# Nanobody substitutions against a Rhizopogon ricin B lectin domain

A loop tyrosine, with a broad aromatic ring and a polar tip, stood out among the glutamates and small hydrophobic residues of this site. The target was a ricin B lectin domain-containing protein from Rhizopogon, possibly just one domain of it, and the binder was a nanobody.

Target sequence: MSAFPSSGVYAIKFVKLGCYAAIPKGENILEGLYRTMEPVAIKWELKYVDESTDERVCTLTDIDSEDCLGVASVQSNMPVQRMSPTQEWKLKRTDEGFAIYQVANDITYAWSLSQAGEPVLISESMPLQSWAFE

Starting nanobody: QVQLVESGGGLVQPGGSLRLSCAASGITLSNYPMGWYRQAPGKQRELVARSPNANLKLYADSVKGRFTISRDNDKSTVYLQMNSLKPEDTAVYYCNIRVFFEEEKREEYSWGQGTQVTVSS

Predicted complex (target, then binder):
Amino acid sequence: MSAFPSSGVYAIKFVKLGCYAAIPKGENILEGLYRTMEPVAIKWELKYVDESTDERVCTLTDIDSEDCLGVASVQSNMPVQRMSPTQEWKLKRTDEGFAIYQVANDITYAWSLSQAGEPVLISESMPLQSWAFE
Amino acid sequence: QVQLVESGGGLVQPGGSLRLSCAASGITLSNYPMGWYRQAPGKQRELVARSPNANLKLYADSVKGRFTISRDNDKSTVYLQMNSLKPEDTAVYYCNIRVFFEEEKREEYSWGQGTQVTVSS
């Protein structure tokens, strides 16, 4: 069982495939990408908003542009993307890392990736997918 | 290796239409991610339209409702239908395709050489 990451700067890895949450230069949608020679936003500053031991609420911000990650609405199949104003995410331990999610109407909508090269979406599907902060 | 050749650019009046084509060789298009980008003089290359898979299409805000990305796998060709063209759409348009190598944990980008679109009276 992994300790929660401290506030800091991380690459965020999709554990199942080993690809990273990244936004290619000139785009707004978070995608699962492997290492590439093209410029991408791939380092995210994790800041906790509330550090109570039972609830890990944070923001995720591109270290270069200061744009934050969010969703246009909290419902299944919405892509995670650059948003303003800042949105909060919650972290929950999984067997292999952390789920990153928001809650609406008592439903958990967590980061979900089907394959490399596709957008990272939020989804109510179970089981929760695991992400690692590196 | 994958080669991409764009065509269909040209001079058109505001309000007009063009259909850009991107012919791929050395690969079958299948469900590979593909996109159209454009670059005006003195500006950075920007996204126009993206098709991460066969069922999803994403567009820059400036072109939503006017441009449509599509593909024809039998012809190994990607298209960009551009309607209601404006002078600000003037740029060189490039297509790309991303090829993912899951076992090697890497990806490769292939870019075309570009086709000029000029929208003016």
């Amino acid at each position: 069982m992994s300790a929660f990451p401290s506030s800091g700067v991380y690459a965020i890895k999709f554990v199942k495939l080993g690809c990273y949450a990244a936004i290619p230069k000139g785009e707004n949608i978070l995608e699962g990408l492997y290492r590439t020679m093209e410029p991408v936003a791939i380092k995210w500053e994790l800041k906790y908003v509330d550090e109570s031991t039972d609830e890990r609420v944070c923001t995720l911000t591109d270290i270069d542009s200061e744009d934050c990650l969010g969703v246009a609405s909290v419902q299944s199949n919405m892509p995670v993307q650059r948003m303003s104003p800042t949105q909060e995410w919650k972290l929950k331990r999984t067997d292999e890392g952390f789920a990153i999610y928001q809650v609406a109407n008592d439903i958990t909508y967590a980061w979900s990736l089907s394959q490399a090269g596709e957008p990272v979406l939020i989804s109510e599907s179970m089981p929760l997918q695991s992400w690692a902060f590196e | 290796q994958v080669q991409l050749v764009e065509s269909g650019g040209g001079l058109v009046q505001p309000g007009g239409s063009l259909r850009l084509s991107c012919a791929a060789s050395g690969i079958t298009l299948s469900n590979y991610p593909m996109g159209w980008y454009r670059q005006a003089p003195g500006k950075q290359r920007e996204l126009v339209a993206r098709s991460p898979n066969a069922n999803l299409k994403l567009y820059a805000d400036s072109v939503k409702g006017r441009f449509t990305i599509s593909r024809d796998n039998d012809k190994s060709t990607v298209y960009l239908q551009m309607n209601s063209l404006k002078p600000e759409d003037t740029a060189v348009y490039y297509c790309n395709i991303r090829v993912f190598f899951e076992e090697e944990k890497r990806e490769e980008y292939s870019w075309g050489q570009g086709t000029q679109v000029t929208v003016s009276s």

All structures and binding effects here were predicted by a model, and none was measured. Residues are numbered sequentially along each chain, without an antibody numbering scheme. Each step modified the best design so far and was compared with it.

## 1. R50N

The first substitution replaced R50 in the nanobody's CDR2 with a shorter, neutral asparagine. The starting design could not be placed reliably on the target, so the arginine had no known partners. The change was expected to make little difference to binding, and was not kept. Placement remained uncertain.

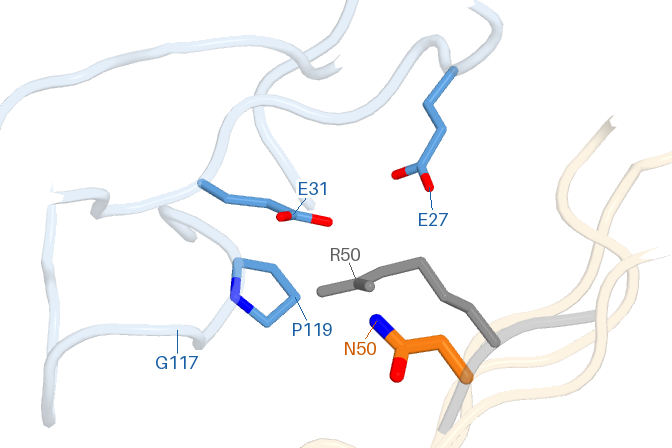
R50N near target E27, E31, G117 and P119, with the old side chain gray, the new one orange and target residues blue. Throughout, dashed lines are the polar contacts of just the one model drawn; the text counts only contacts that most of the models share.

## 2. K105G

CDR3's K105, also without assignable contacts, became glycine. This was expected to hurt binding, and the lysine stayed. Glycine can loosen a loop, but no reliable complex emerged to support that explanation.

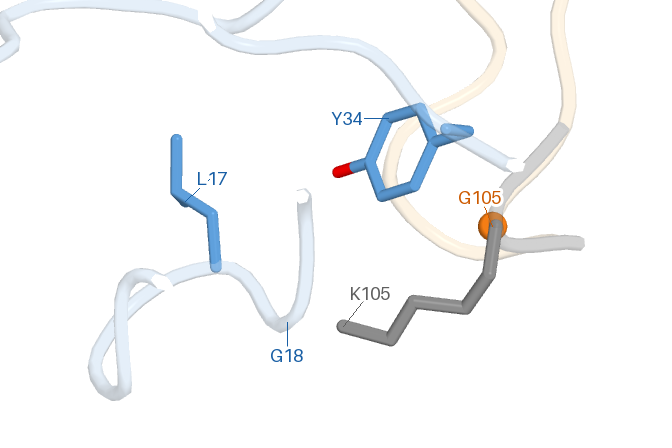
K105G beside target L17, G18 and Y34.

## 3. F100W

Tryptophan enlarged the aromatic side chain at CDR3 position 100, whose partners were still unknown. The larger ring was expected to hurt and was dropped. With neither version firmly placed, the cause was unclear.

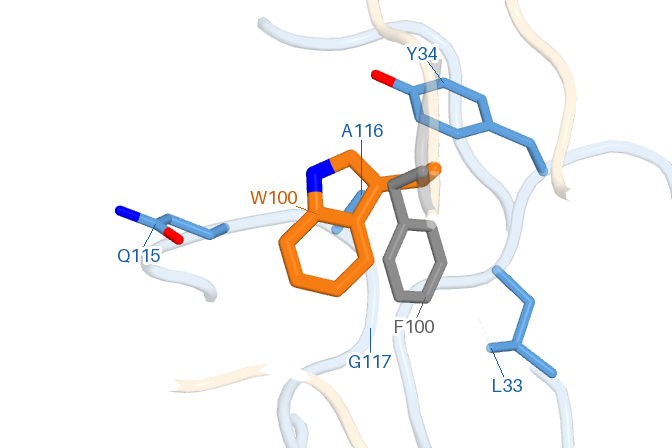
F100W with target L33, Y34, A116 and G117.

## 4. E107R

This step reversed the charge of E107, another CDR3 residue with no established contacts. The model expected the reversal to hurt, so it was discarded. The pose stayed unresolved and offered no explanation.

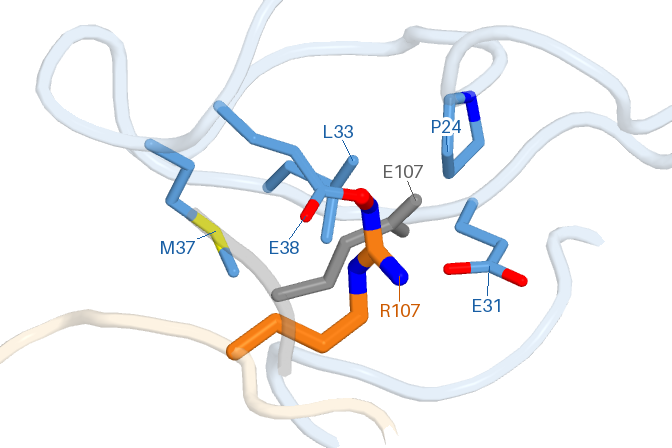
E107R near target E31, L33 and E38, with the old binder laid onto the new pose.

## 5. E102K

CDR3's E102, likewise unplaced, became a positively charged lysine. It too was expected to hurt, and the starting design remained the best so far. No dependable contacts appeared.

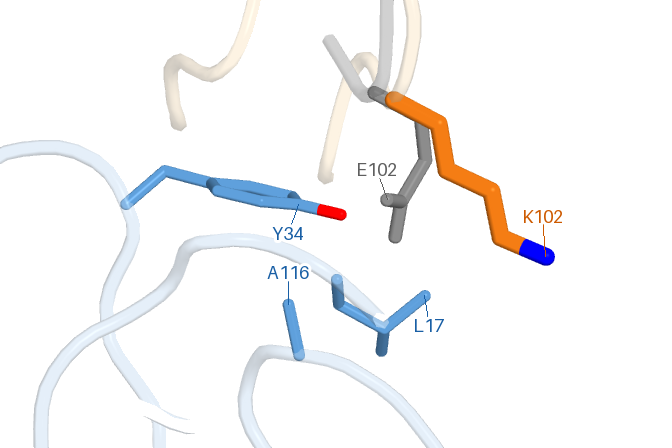
E102K beside target L17, Y34 and A116.

## 6. R98H/E107N

Two charged CDR3 residues, neither with known partners, became histidine and asparagine. Together they were expected neither to help nor to hurt appreciably, and were set aside. The complex was still uncertain, and their separate effects could not be distinguished.

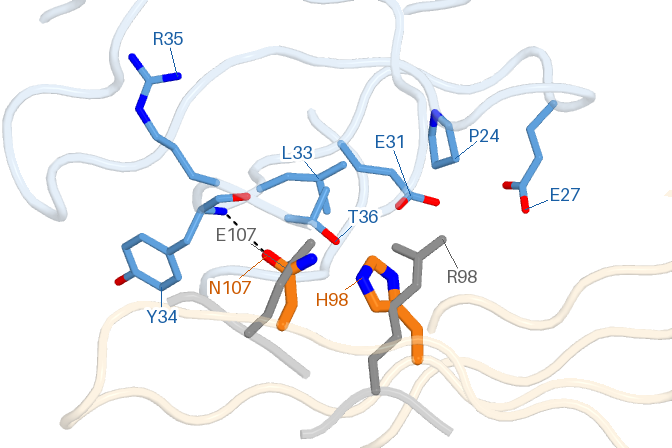
R98H/E107N near target E31, L33, Y34 and T36.

## 7. E102V

Valine, small and hydrophobic, replaced the unplaced E102 of CDR3. This substitution was expected to help and was carried forward.

The nanobody now had a credible pose, although V102 only grazed target L17 and Y34. Such light contact hardly explained the gain. Since lysine had hurt here, the position may prefer a compact, uncharged residue, or valine's branching may have steadied the loop.

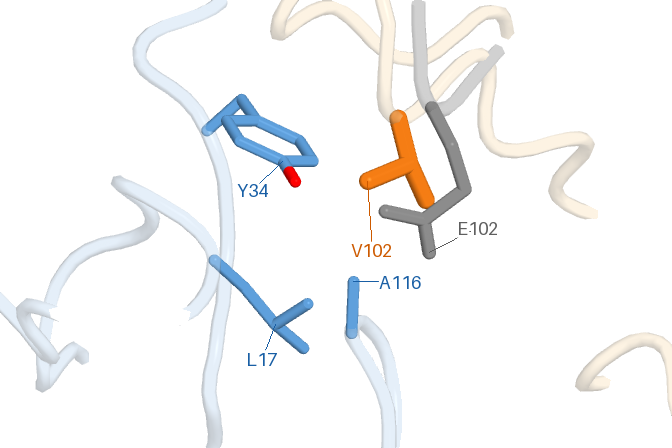
E102V beside target L17, Y34 and A116.

## 8. F100K

In the new pose, CDR3's F100 lay against target L33, Y34, A116 and G117. Exchanging it for lysine was expected to hurt, so phenylalanine stayed. The pose became unreliable again, probably because a flexible, charged chain was a poor substitute for a ring on this largely nonpolar patch.

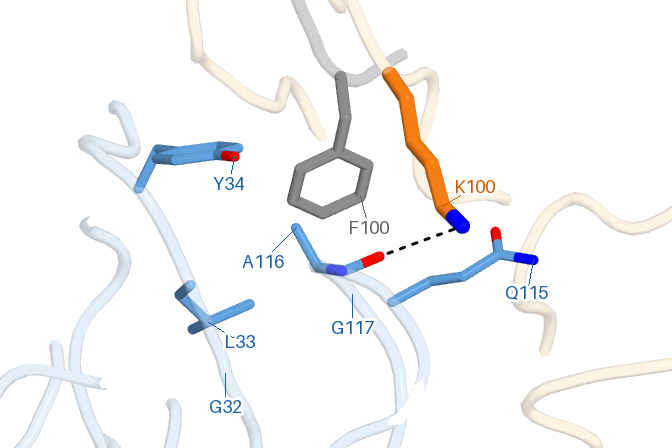
F100K among target L33, Y34, A116 and G117.

## 9. P52E/N53G

In CDR2, P52 rested on target P119 and N53 on target E118. Replacing them with glutamate and glycine was expected to hurt badly, and both were rejected.

The model could no longer place the nanobody confidently. The new acid may have been repelled by target E31 and E118, while losing proline and adding glycine may have loosened the loop. Neither substitution could be blamed alone.

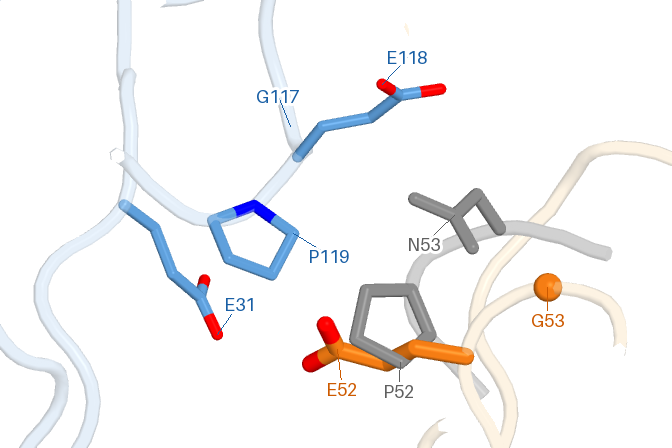
P52E/N53G near target E31, E118 and P119.

## 10. E107Q

CDR3's E107 touched target L33 and T36 and hydrogen-bonded to the backbone of target Y34. Glutamine, similar in shape but neutral, was expected to help, and joined the best design so far.

Q107 kept the backbone bond and packed against Y34, while nanobody Y109 lost contact with target T36. Shedding a charge while preserving reach probably suited this spot. That would fit the earlier setback with arginine, though the shorter asparagine was never tested alone.

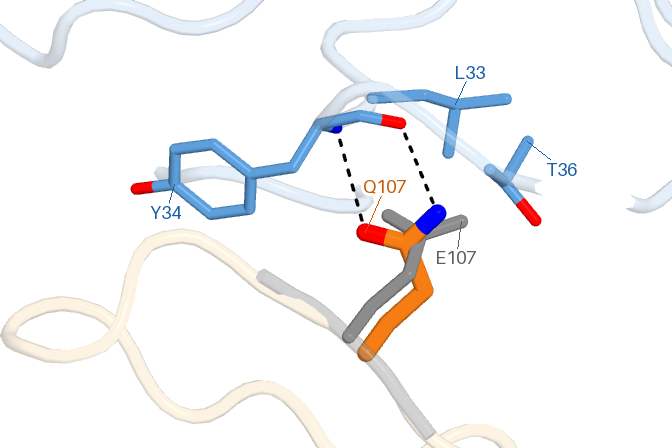
E107Q with target L33, Y34 and T36.

## 11. K105L/Y109D

Within CDR3, K105 leaned on target Y34 and Y109 on target E38. They became leucine and aspartate, respectively. The pair was expected to help, and both were retained.

L105 still packed on Y34, but D109 put a negative charge near E38, and nanobody R98 lost its salt bridge to target E31. Leucine against an aromatic ring was a plausible benefit, consistent with glycine's poor showing there, but the credit could not be divided.

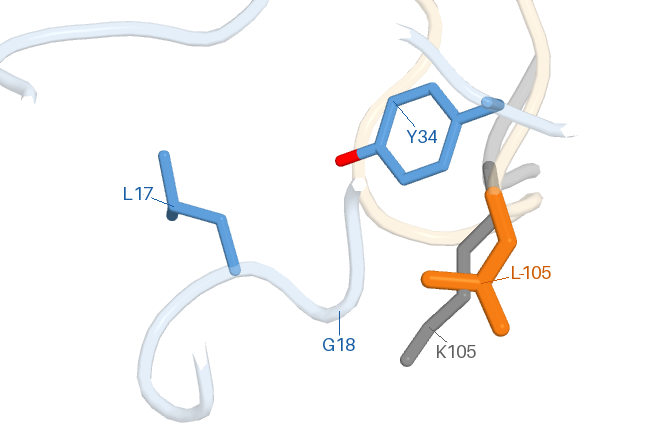
K105L beside target L17, G18 and Y34.

## 12. P52F

CDR2's P52, which touched target P119, became phenylalanine. The model expected this to help, making it the best design so far.

F52 reached target E31 and E118 as well as P119. Backbone hydrogen bonds also formed from nanobody N31 to target Q115 and from nanobody N53 to target E118. The ring probably covered more surface, including the glutamates' nonpolar stems, and let neighboring residues settle closer.

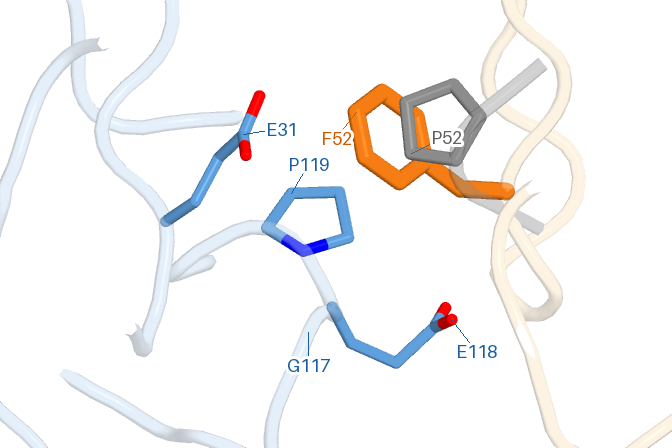
P52F among target E31, E118 and P119.

## 13. L56Y

Tyrosine replaced CDR2's L56, which sat against target P79 and P119. It was expected to help and was kept.

Y56 held both prolines and added target I29. Nanobody F52 also reached I29, L58 met target E27, and N53 hydrogen-bonded to target Q115, although R50 lost a salt bridge to target E31. Aromatic rings pack well against proline, and the wider hydrophobic cluster probably outweighed that loss.

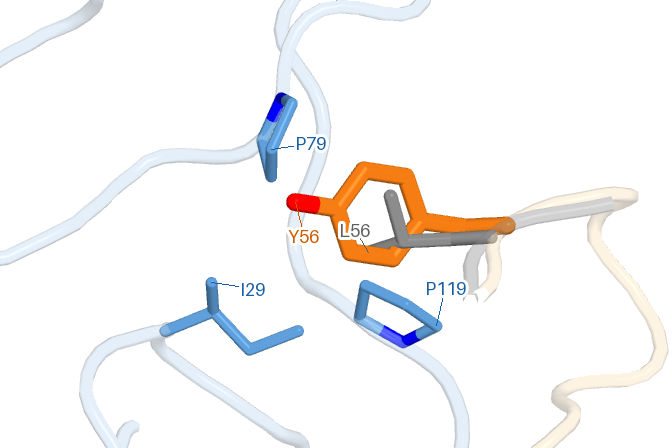
L56Y with target I29, P79 and P119.

## 14. F100I

CDR3's F100, still spanning target L33, Y34, A116 and G117, became isoleucine. The substitution was expected to hurt and was not adopted.

I100 touched only A116. Nanobody Q107 picked up target L33, but the N53 bond to target Q115 and the L58 contact with target E27 disappeared. Given the tryptophan and lysine results, this patch seemed to need phenylalanine's particular size and flat shape.

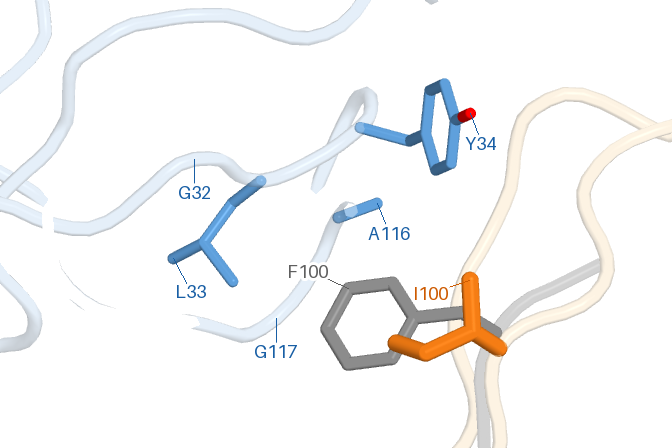
F100I among target L33, Y34, A116 and G117.

## 15. D109N

CDR3's D109, close to the similarly charged target E38, became neutral asparagine. Binding was expected to stay about the same, so aspartate remained.

N109 hydrogen-bonded to E38. Nanobody N31 gained contact with target Q115 and R50 regained its bridge to target E31, while L58 left target E27. These apparently favorable changes brought no clear gain, suggesting that the repulsion had cost little.

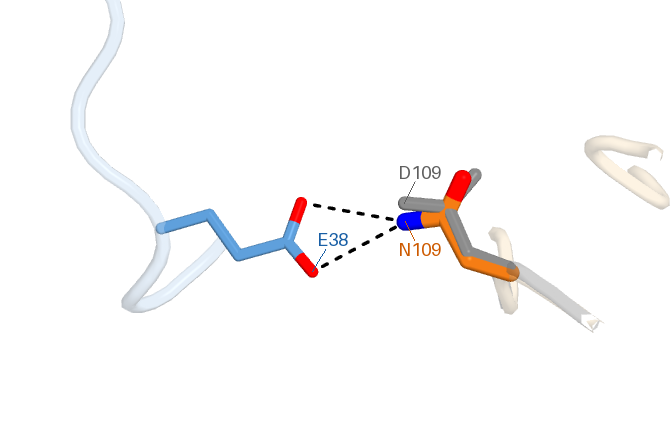
D109N beside target E38.

## What the predictions favored

The best design overall came from step 13 and carried P52F/L56Y/E102V/K105L/E107Q/Y109D. It had a confidently modelled interface and was expected to bind far better than the starting nanobody.

Final nanobody: QVQLVESGGGLVQPGGSLRLSCAASGITLSNYPMGWYRQAPGKQRELVARSFNANYKLYADSVKGRFTISRDNDKSTVYLQMNSLKPEDTAVYYCNIRVFFVEELRQEDSWGQGTQVTVSS

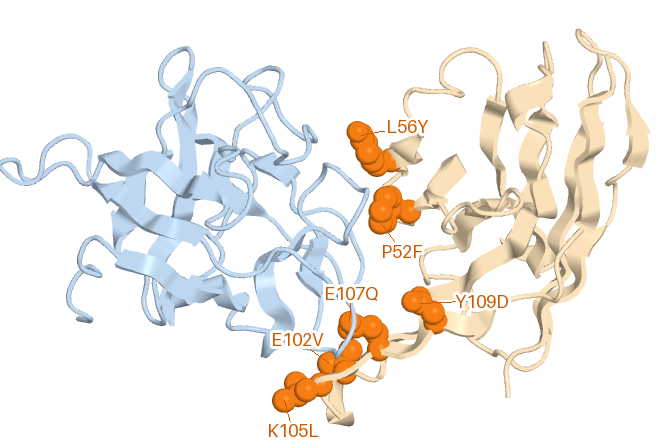
The final complex, with the target pale blue, the nanobody pale orange and side chains that differ from the start as orange spheres.

The predictions favored two packing clusters. In CDR2, aromatic residues at 52 and 56 together covered target I29, P79 and P119, while nanobody N53 and A54 made backbone hydrogen bonds with target E118. In CDR3, phenylalanine at 100 spanned target L33, Y34, A116 and G117. A neutral glutamine at 107 bonded to the Y34 backbone, leucine at 105 lay against that tyrosine, and a small, uncharged valine suited 102.

In the final model, nanobody R50 paired with target E27, and R98 with target E31 and E38, though neither arginine was shown to be essential. Position 109 accepted aspartate or asparagine about equally.

The predictions argued against tryptophan, lysine or isoleucine at 100, lysine at 102, glycine at 105, arginine at 107, and glutamate at 52 combined with glycine at 53. Despite the target's many glutamates, added positive charge never helped where it was tried, and the favored changes mostly supplied uncharged side chains of a suitable shape.